# Reading a Dodecin Minibinder Through Its Side Chains

Our target is dodecin from Thermus thermophilus: MGKVYKKVELVGTSEEGLEAAIQAALARARKTLRHLDWFEVKEIRGTIGEAGVKEYQVVLEVGFRLEET

Our starting minibinder is: SAAEAYRRAENVLDFFIRLGERKARRANGGKVPEDSNFTVSLKDMLELAREYPDEARRFARRNGLSSAEDMVRSARRPLPQ

Modelled complex:
Amino acid sequence: MGKVYKKVELVGTSEEGLEAAIQAALARARKTLRHLDWFEVKEIRGTIGEAGVKEYQVVLEVGFRLEET
Amino acid sequence: SAAEAYRRAENVLDFFIRLGERKARRANGGKVPEDSNFTVSLKDMLELAREYPDEARRFARRNGLSSAEDMVRSARRPLPQ
């Protein structure tokens, strides 16, 4: 009997950096999902500001284990 | 270690998003409206490494990666939680 996982795709955003964008997505996922076991960056995106990247956007795939019963 | 693997992956992603912004800005001759969007897919990362080979080589060496392909593999791999 193997464990069953579900995956969801999230976009985290931040004007502070990629780490903050990743943590924003993970923090939100932790509010409603249990057993977060991994994530994978699928792509990165951003908006252009005066001095460089203005808003960092990261597309994550997050895997979590479904509970038995 | 897992902390080092995560930090390396973040550094790689930061490197490529900065190159992606530079390329997007150059594509418009420096006349880029504020809040313009750009995307860097994993395929785009390999292209960026070819377009900026000296920077990619130096970054890979500084981060213990042997090639642009190694950098892309590092960015794609699952990161520990």
């Amino acid at each position: 009997m193997g464990k069953v996982y579900k995956k969801v795709e999230l976009v985290g955003t931040s004007e502070e950096g990629l780490e903050a964008a990743i943590q924003a997505a993970l923090a939100r996922a932790r509010k409603t999902l249990r057993h977060l076991d991994w994530f994978e960056v699928k792509e990165i995106r951003g908006t252009i500001g005066e001095a460089g990247v203005k808003e960092y956007q990261v597309v994550l795939e997050v895997g979590f284990r479904l509970e038995e019963t | 270690s897992a902390a080092e693997a995560y930090r390396r992956a973040e550094n790689v992603l930061d490197f490529f998003i900065r190159l992606g912004e530079r390329k997007a800005r150059r594509a418009n001759g420096g006349k880029v409206p504020e809040d313009s969007n750009f995307t860097v897919s994993l395929k785009d990362m390999l292209e960026l490494a070819r377009e900026y080979p000296d920077e990619a080589r130096r970054f890979a060496r500084r981060n213990g990666l042997s090639s642009a392909e190694d950098m892309v593999r590092s960015a794609r791999r699952p990161l520990p939680q």

Every structure and effect here is a computed prediction, untested by experiment.

## The first strand and the loops

We begin with Ser36Val, in the binder's first strand. The serine rests against target Ile48 and shares a backbone hydrogen bond with it. In this mutant, predicted recognition of the target is poorer than in the starting design, which remains our reference, the best design so far. Valine keeps both contacts, but binder Glu34 loses its salt bridge to target Lys54, and binder Asp35 its backbone bond to Ile48. The branched side chain may unsettle its neighbours in this setting.

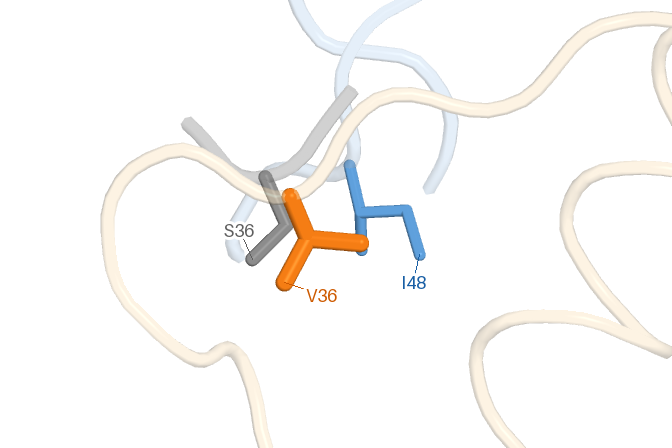
Ser36Val beside target Ile48, with the old side chain gray, the new one orange and target residues blue. Dashes in these pictures mark polar contacts in a single prediction; the discussion ignores those that don't recur across predictions.

Next come two loop substitutions, Glu34Tyr and Gln81Tyr. The glutamate pairs with target Lys54, while the glutamine lies against target Trp38. For this pair, predicted binding is much lower, and the binder cannot be placed reliably. Losing the charge pair could contribute, but we cannot separate the two changes.

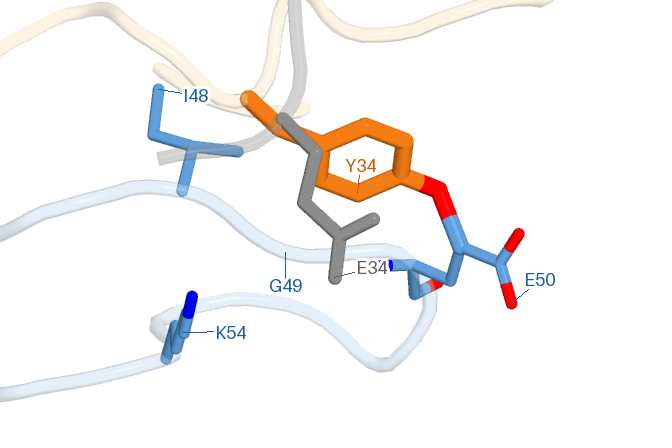
Glu34Tyr with target Ile48, Gly49, Glu50 and Lys54.

## The first helix

Now take Ile17Tyr with Gln81Asn. Binder Ile17 reaches from the first helix into a hydrophobic patch of target Leu18, Ile44, Val53 and Tyr56, and the glutamine again touches target Trp38. Together they sharply weaken modelled binding. No dependable structure emerges, so the cost of burying a tyrosine hydroxyl is only a guess.

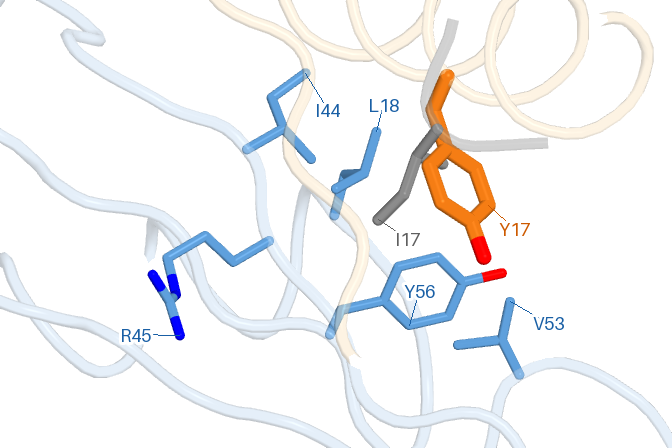
Ile17Tyr among target Leu18, Ile44, Arg45, Val53 and Tyr56.

What about Ile17Phe alone, which offers the same patch a ring without the hydroxyl? When you put it into the binder, predicted affinity falls steeply. The docking is again uncertain, leaving us no contacts to explain the drop.

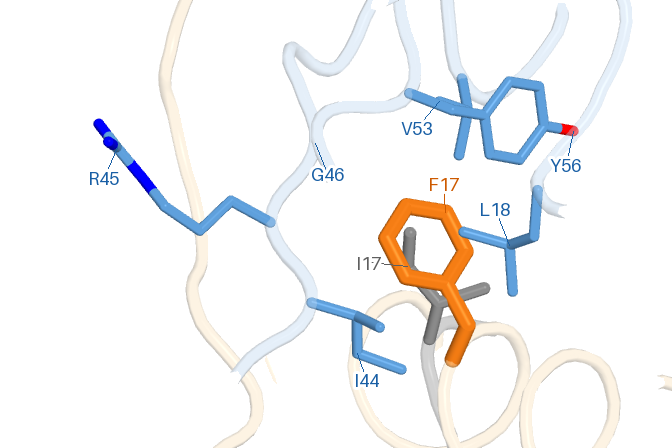
Ile17Phe among target Leu18, Ile44, Arg45, Gly46, Val53 and Tyr56.

The next mutant joins Glu10His to Arg76Asn. On the first helix, binder Glu10 sits against the like charge of target Glu19; on the second strand, binder Arg76 grazes target Glu40 and Val41. In this variant, the binder's computed hold is weaker. Histidine touches target Leu18 and Glu19, and asparagine stays peripheral. Binder Tyr6 leaves target Gln23 and Phe39 for Glu19, a shift that may outweigh any relief from repulsion.

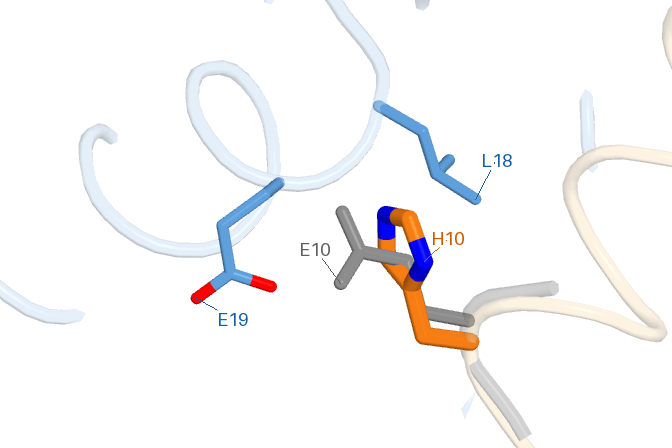
Glu10His beside target Leu18 and Glu19.

Consider Asp14Arg in the first helix with Pro33Lys in the following loop. The aspartate only brushes target Leu18, as the proline does target Ile48. Predicted recognition is far poorer, with no trustworthy arrangement of the complex. Both substitutions make the binder more positive, but such faint original contacts do not explain the result.

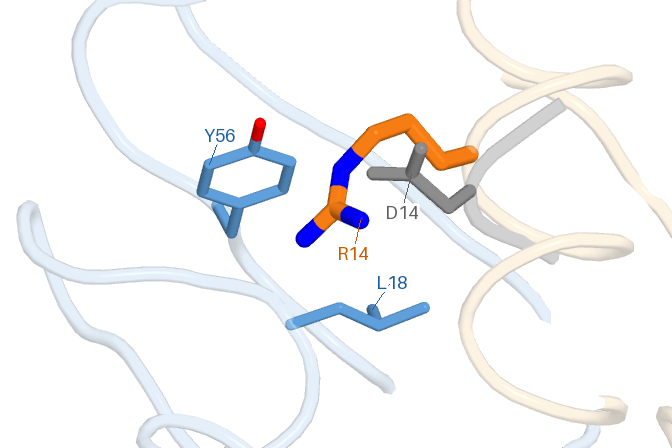
Asp14Arg near target Leu18 and Tyr56.

## Along the target's strand edge

Back on the first strand, we try Asn37Tyr. The asparagine skims target Gly46, Thr47 and Gln57. For this substitution, predicted binding is steady, and we keep the reference. Tyrosine leans on target Arg45 and hydrogen-bonds to it, while farther away contacts are both made and lost. Perhaps these changes cancel.

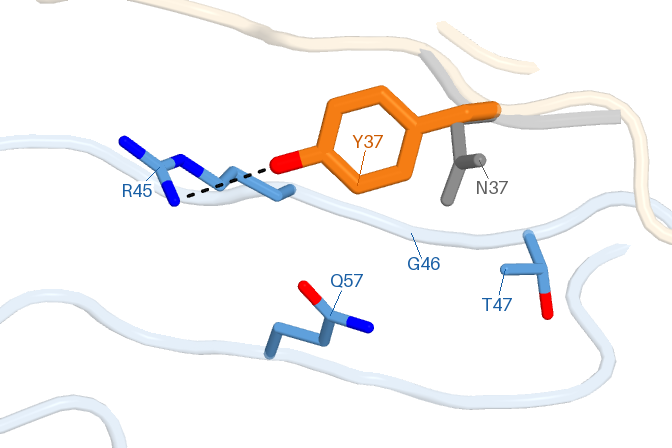
Asn37Tyr with target Arg45, Gly46, Thr47 and Gln57.

Arg25Ser shortens a first-helix side chain that hydrogen-bonds to the backbone of target Gly49. It greatly weakens predicted binding, and the binder's position becomes uncertain. Serine is probably too short to reach that backbone, which suggests that the arginine tethers this end of the helix.

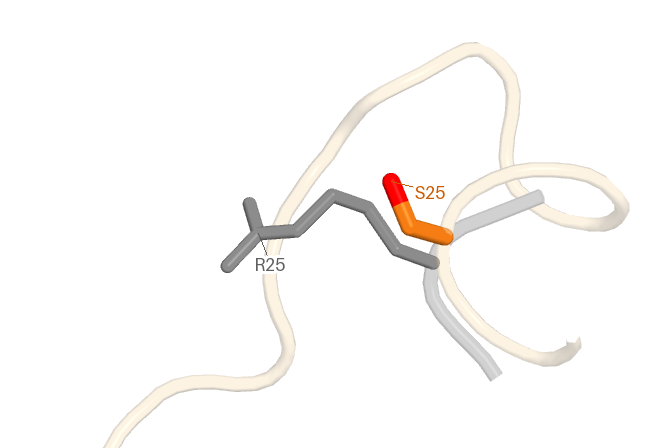
Arg25Ser, with the reference binder overlaid on the mutant's pose.

Now we combine Glu34Gly and Ser36Val, replacing the partners of target Lys54 and Ile48, respectively. When you put both in, expected affinity falls a long way, and no reliable complex appears. Valine alone costs less, so the glycine seems to add damage, perhaps by removing a charge or loosening the loop.

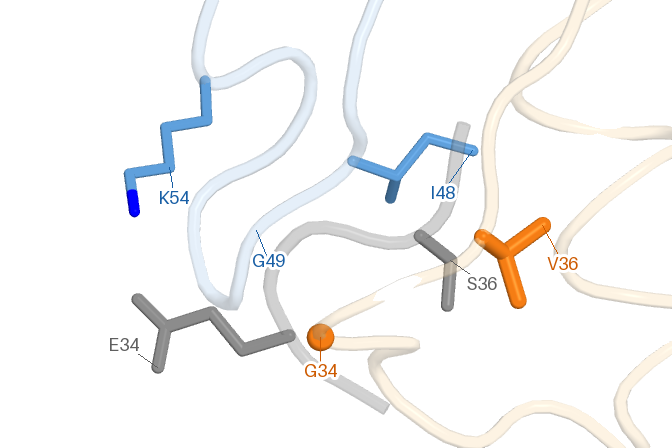
Ser36Val and Glu34Gly with target Ile48, Gly49 and Lys54.

## The hydrophobic face

Tyr6Phe and Val40Ile remove a hydroxyl and add a carbon. Binder Tyr6, on the first helix, hydrogen-bonds to target Gln23 and touches target Phe39. Binder Val40, on the first strand, meets target Ile44 through both packing and a backbone bond. In this mutant, the modelled hold is much weaker. Without a credible structure, a lost hydrogen bond and crowding both remain possible causes.

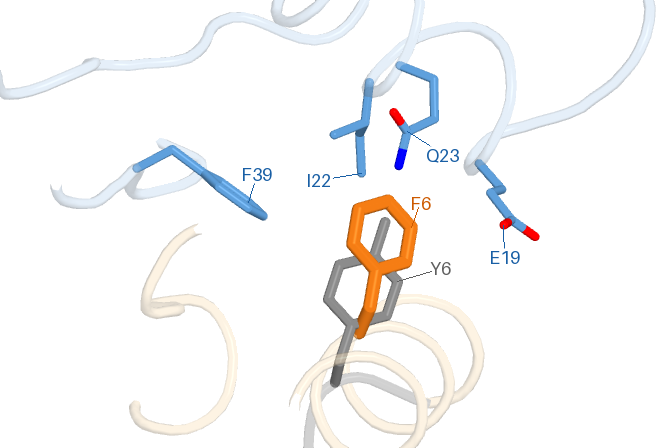
Tyr6Phe with target Glu19, Ile22, Gln23 and Phe39.

Next we pair Ile17Phe with Pro33Lys. Recall that the isoleucine sits on target Leu18, Ile44, Val53 and Tyr56, while the proline hardly reaches target Ile48. Predicted recognition is far better, and this mutant becomes the reference.

Phenylalanine covers the same patch and adds target Gly46, while lysine stays at the margin. Binder Arg25 now rests on Ile48, and binder Asn37 hydrogen-bonds to target Thr47. Notice that Phe17 fares badly alone, as does Lys33 alongside Asp14Arg. Replacing the proline may let the loop adjust to accommodate the ring, although the contacts do not establish that.

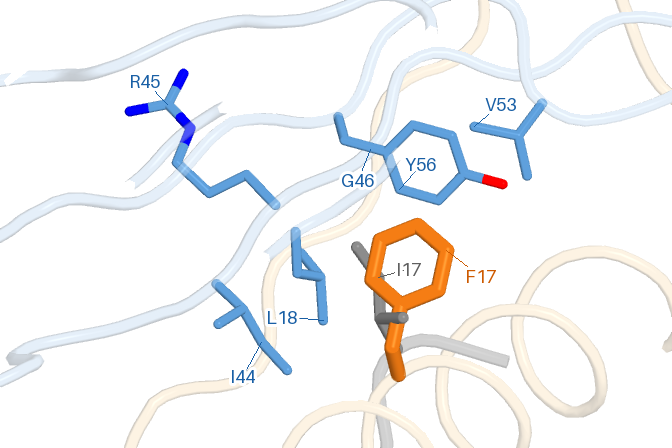
Ile17Phe with target Leu18, Ile44, Arg45, Gly46, Val53 and Tyr56.

## The second strand and the target's acidic residues

Arg76Val changes a second-strand residue that, in our new reference, forms a salt bridge with target Glu40. For this substitution, computed binding is far lower, with no dependable placement of the binder. A long, positive side chain probably suits this acidic neighbour, which also fits the setback in the mutant containing Arg76Asn.

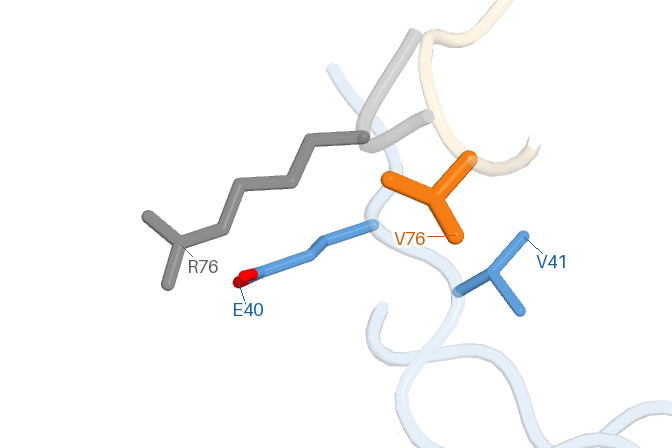
Arg76Val beside target Glu40 and Val41.

Now take Glu10Val with Ala75Leu. The glutamate still faces target Glu19, and the alanine, in the binder's fourth helix, just reaches target Val41. The pair strengthens predicted binding, and we carry both forward. Valine lies against Glu19 without a competing charge, and binder Arg7 gains a salt bridge to that same residue. Leucine makes a backbone hydrogen bond with Val41. Reduced repulsion and longer backbone pairing could each help, but neither substitution is tested alone.

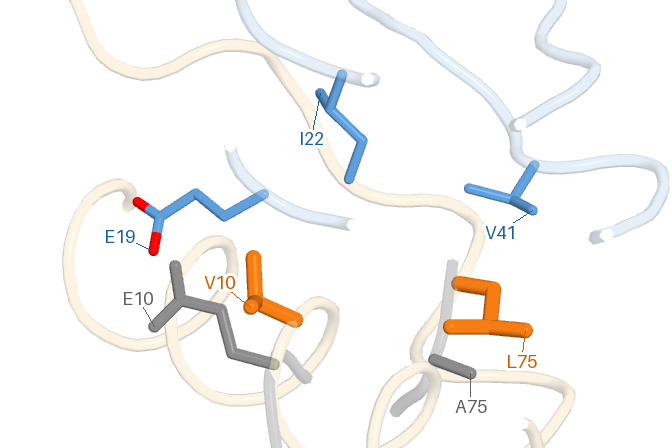
Glu10Val and Ala75Leu with target Glu19, Ile22 and Val41.

Arg77Val changes a second-strand residue whose backbone hydrogen-bonds to that of target Phe39. When you put it in, predicted affinity rises, giving us a new reference. Valine preserves the bond and settles against Phe39, while binder Arg76 gains contact with target Trp38 and binder Leu79 a backbone bond to target Asp37. A hydrophobic residue that favors strands plausibly suits this aromatic stretch.

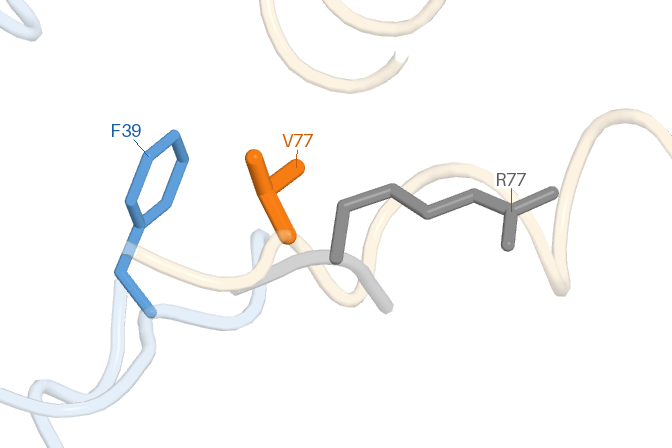
Arg77Val beside target Phe39.

## The first strand and its surroundings

We return to Ser36Val, now with Asn37Ser. The original serine pairs with the backbone of target Ile48, and the asparagine hydrogen-bonds to target Thr47. In this mutant, the predicted hold is essentially unchanged, so the reference stays. Both bonds survive, although binder Arg25 and Asp35 lose bonds to target Gly49 and Ile48, respectively. The earlier cost of valine apparently depends on its surroundings.

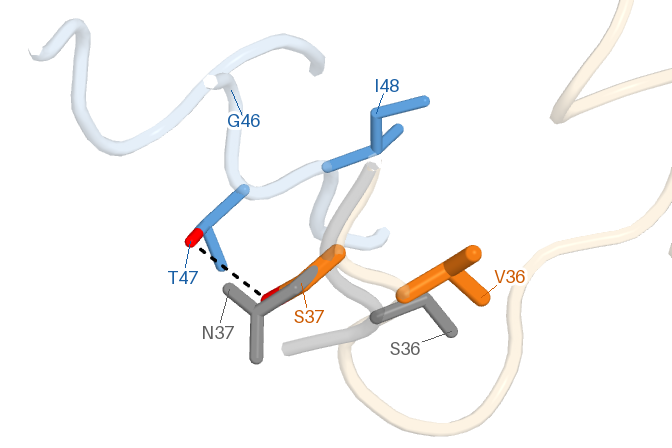
Ser36Val and Asn37Ser along target Gly46, Thr47 and Ile48.

We also revisit Asn37Tyr, this time replacing an asparagine bonded to target Thr47. Modelled recognition is intact, and the substitution is not kept. The ring lies against Thr47 instead, so packing may compensate for the missing hydrogen bond.

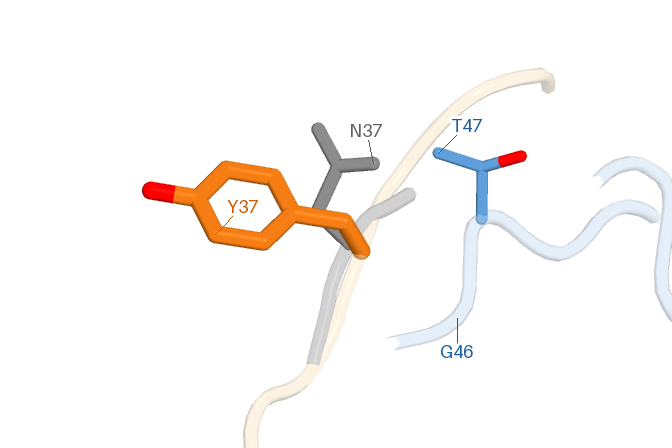
Asn37Tyr beside target Gly46 and Thr47.

Phe17Met puts a flexible chain where the ring touches target Leu18, Ile44, Gly46, Val53 and Tyr56. For this mutant, predicted binding is about level, and phenylalanine stays. Methionine keeps Leu18, Ile44 and Tyr56 and adds target Arg45, while binder Glu21 and Phe38 take up contact with Val53. The neighbours seem able to cover some of what it leaves open.

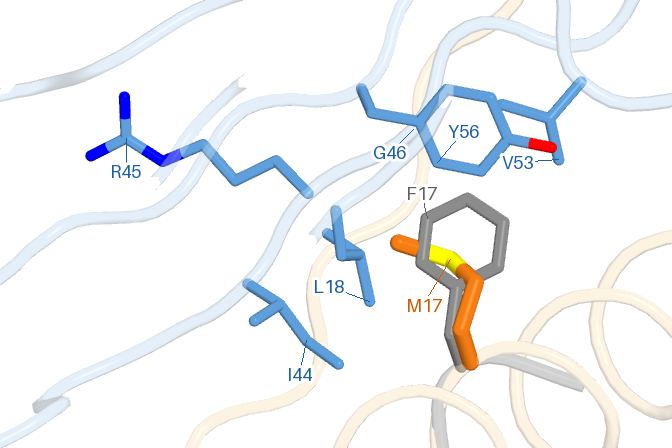
Phe17Met among target Leu18, Ile44, Arg45, Gly46, Val53 and Tyr56.

Consider Val32Glu with Leu42Trp. The loop valine touches target Ile48 and Gly49, and the leucine, on the second helix, touches target Lys42. These substitutions leave computed binding about the same, and neither is retained. Glutamate shifts to target Glu50, while tryptophan spreads across target Glu40, Val41 and Lys42 and hydrogen-bonds to the Val41 backbone. Contacts lost by binder Arg25, Asp35 and Met45 may offset that gain.

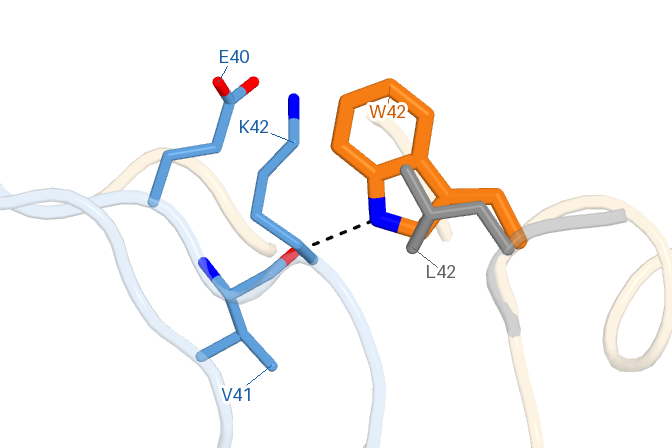
Leu42Trp with target Glu40, Val41 and Lys42.

## The whole interface

Our best design carries Glu10Val, Ile17Phe, Pro33Lys, Ala75Leu and Arg77Val. Its interface is modelled with confidence, and it is predicted to bind far better than the start.

Its sequence is: SAAEAYRRAVNVLDFFFRLGERKARRANGGKVKEDSNFTVSLKDMLELAREYPDEARRFARRNGLSSAEDMVRSLRVPLPQ

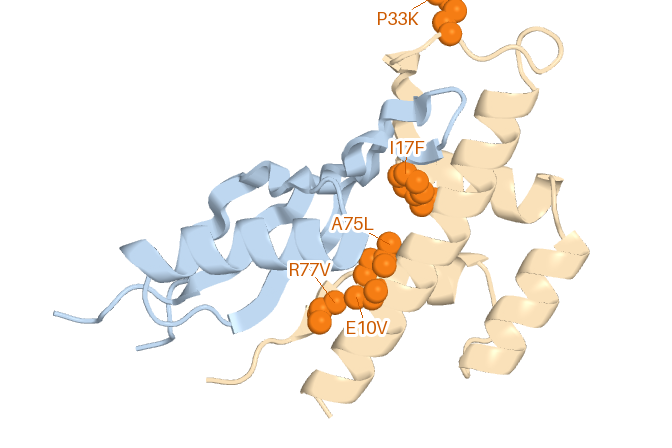
The final complex, with the target pale blue, the binder pale orange and side chains that differ from the start as orange spheres.

So what does dodecin want? The predictions favor backbone pairing along its strand edge: binder positions 35, 36, 38 and 40 with target Ile48, Gly46 and Ile44, and binder positions 75, 77 and 79 with target Val41, Phe39 and Asp37. They also favor hydrophobic cover, with binder Val77 on target Phe39 and binder Leu13 and Phe17 around target Ile44. That phenylalanine helps only in the company of Lys33, and in the best design methionine serves about as well.

Around this core, the models prefer an uncharged binder residue 10 facing target Glu19, seen as valine together with Leu75. They favor keeping binder Arg76 near target Glu40, binder Arg25 within reach of target Gly49, and probably binder Glu34 opposite target Lys54. Binder position 37 is permissive, accepting asparagine, serine or tyrosine.

The predictions argue against shortening those two arginines, changing binder Tyr6 and Val40 together, or assuming that a substitution will behave alike in every background.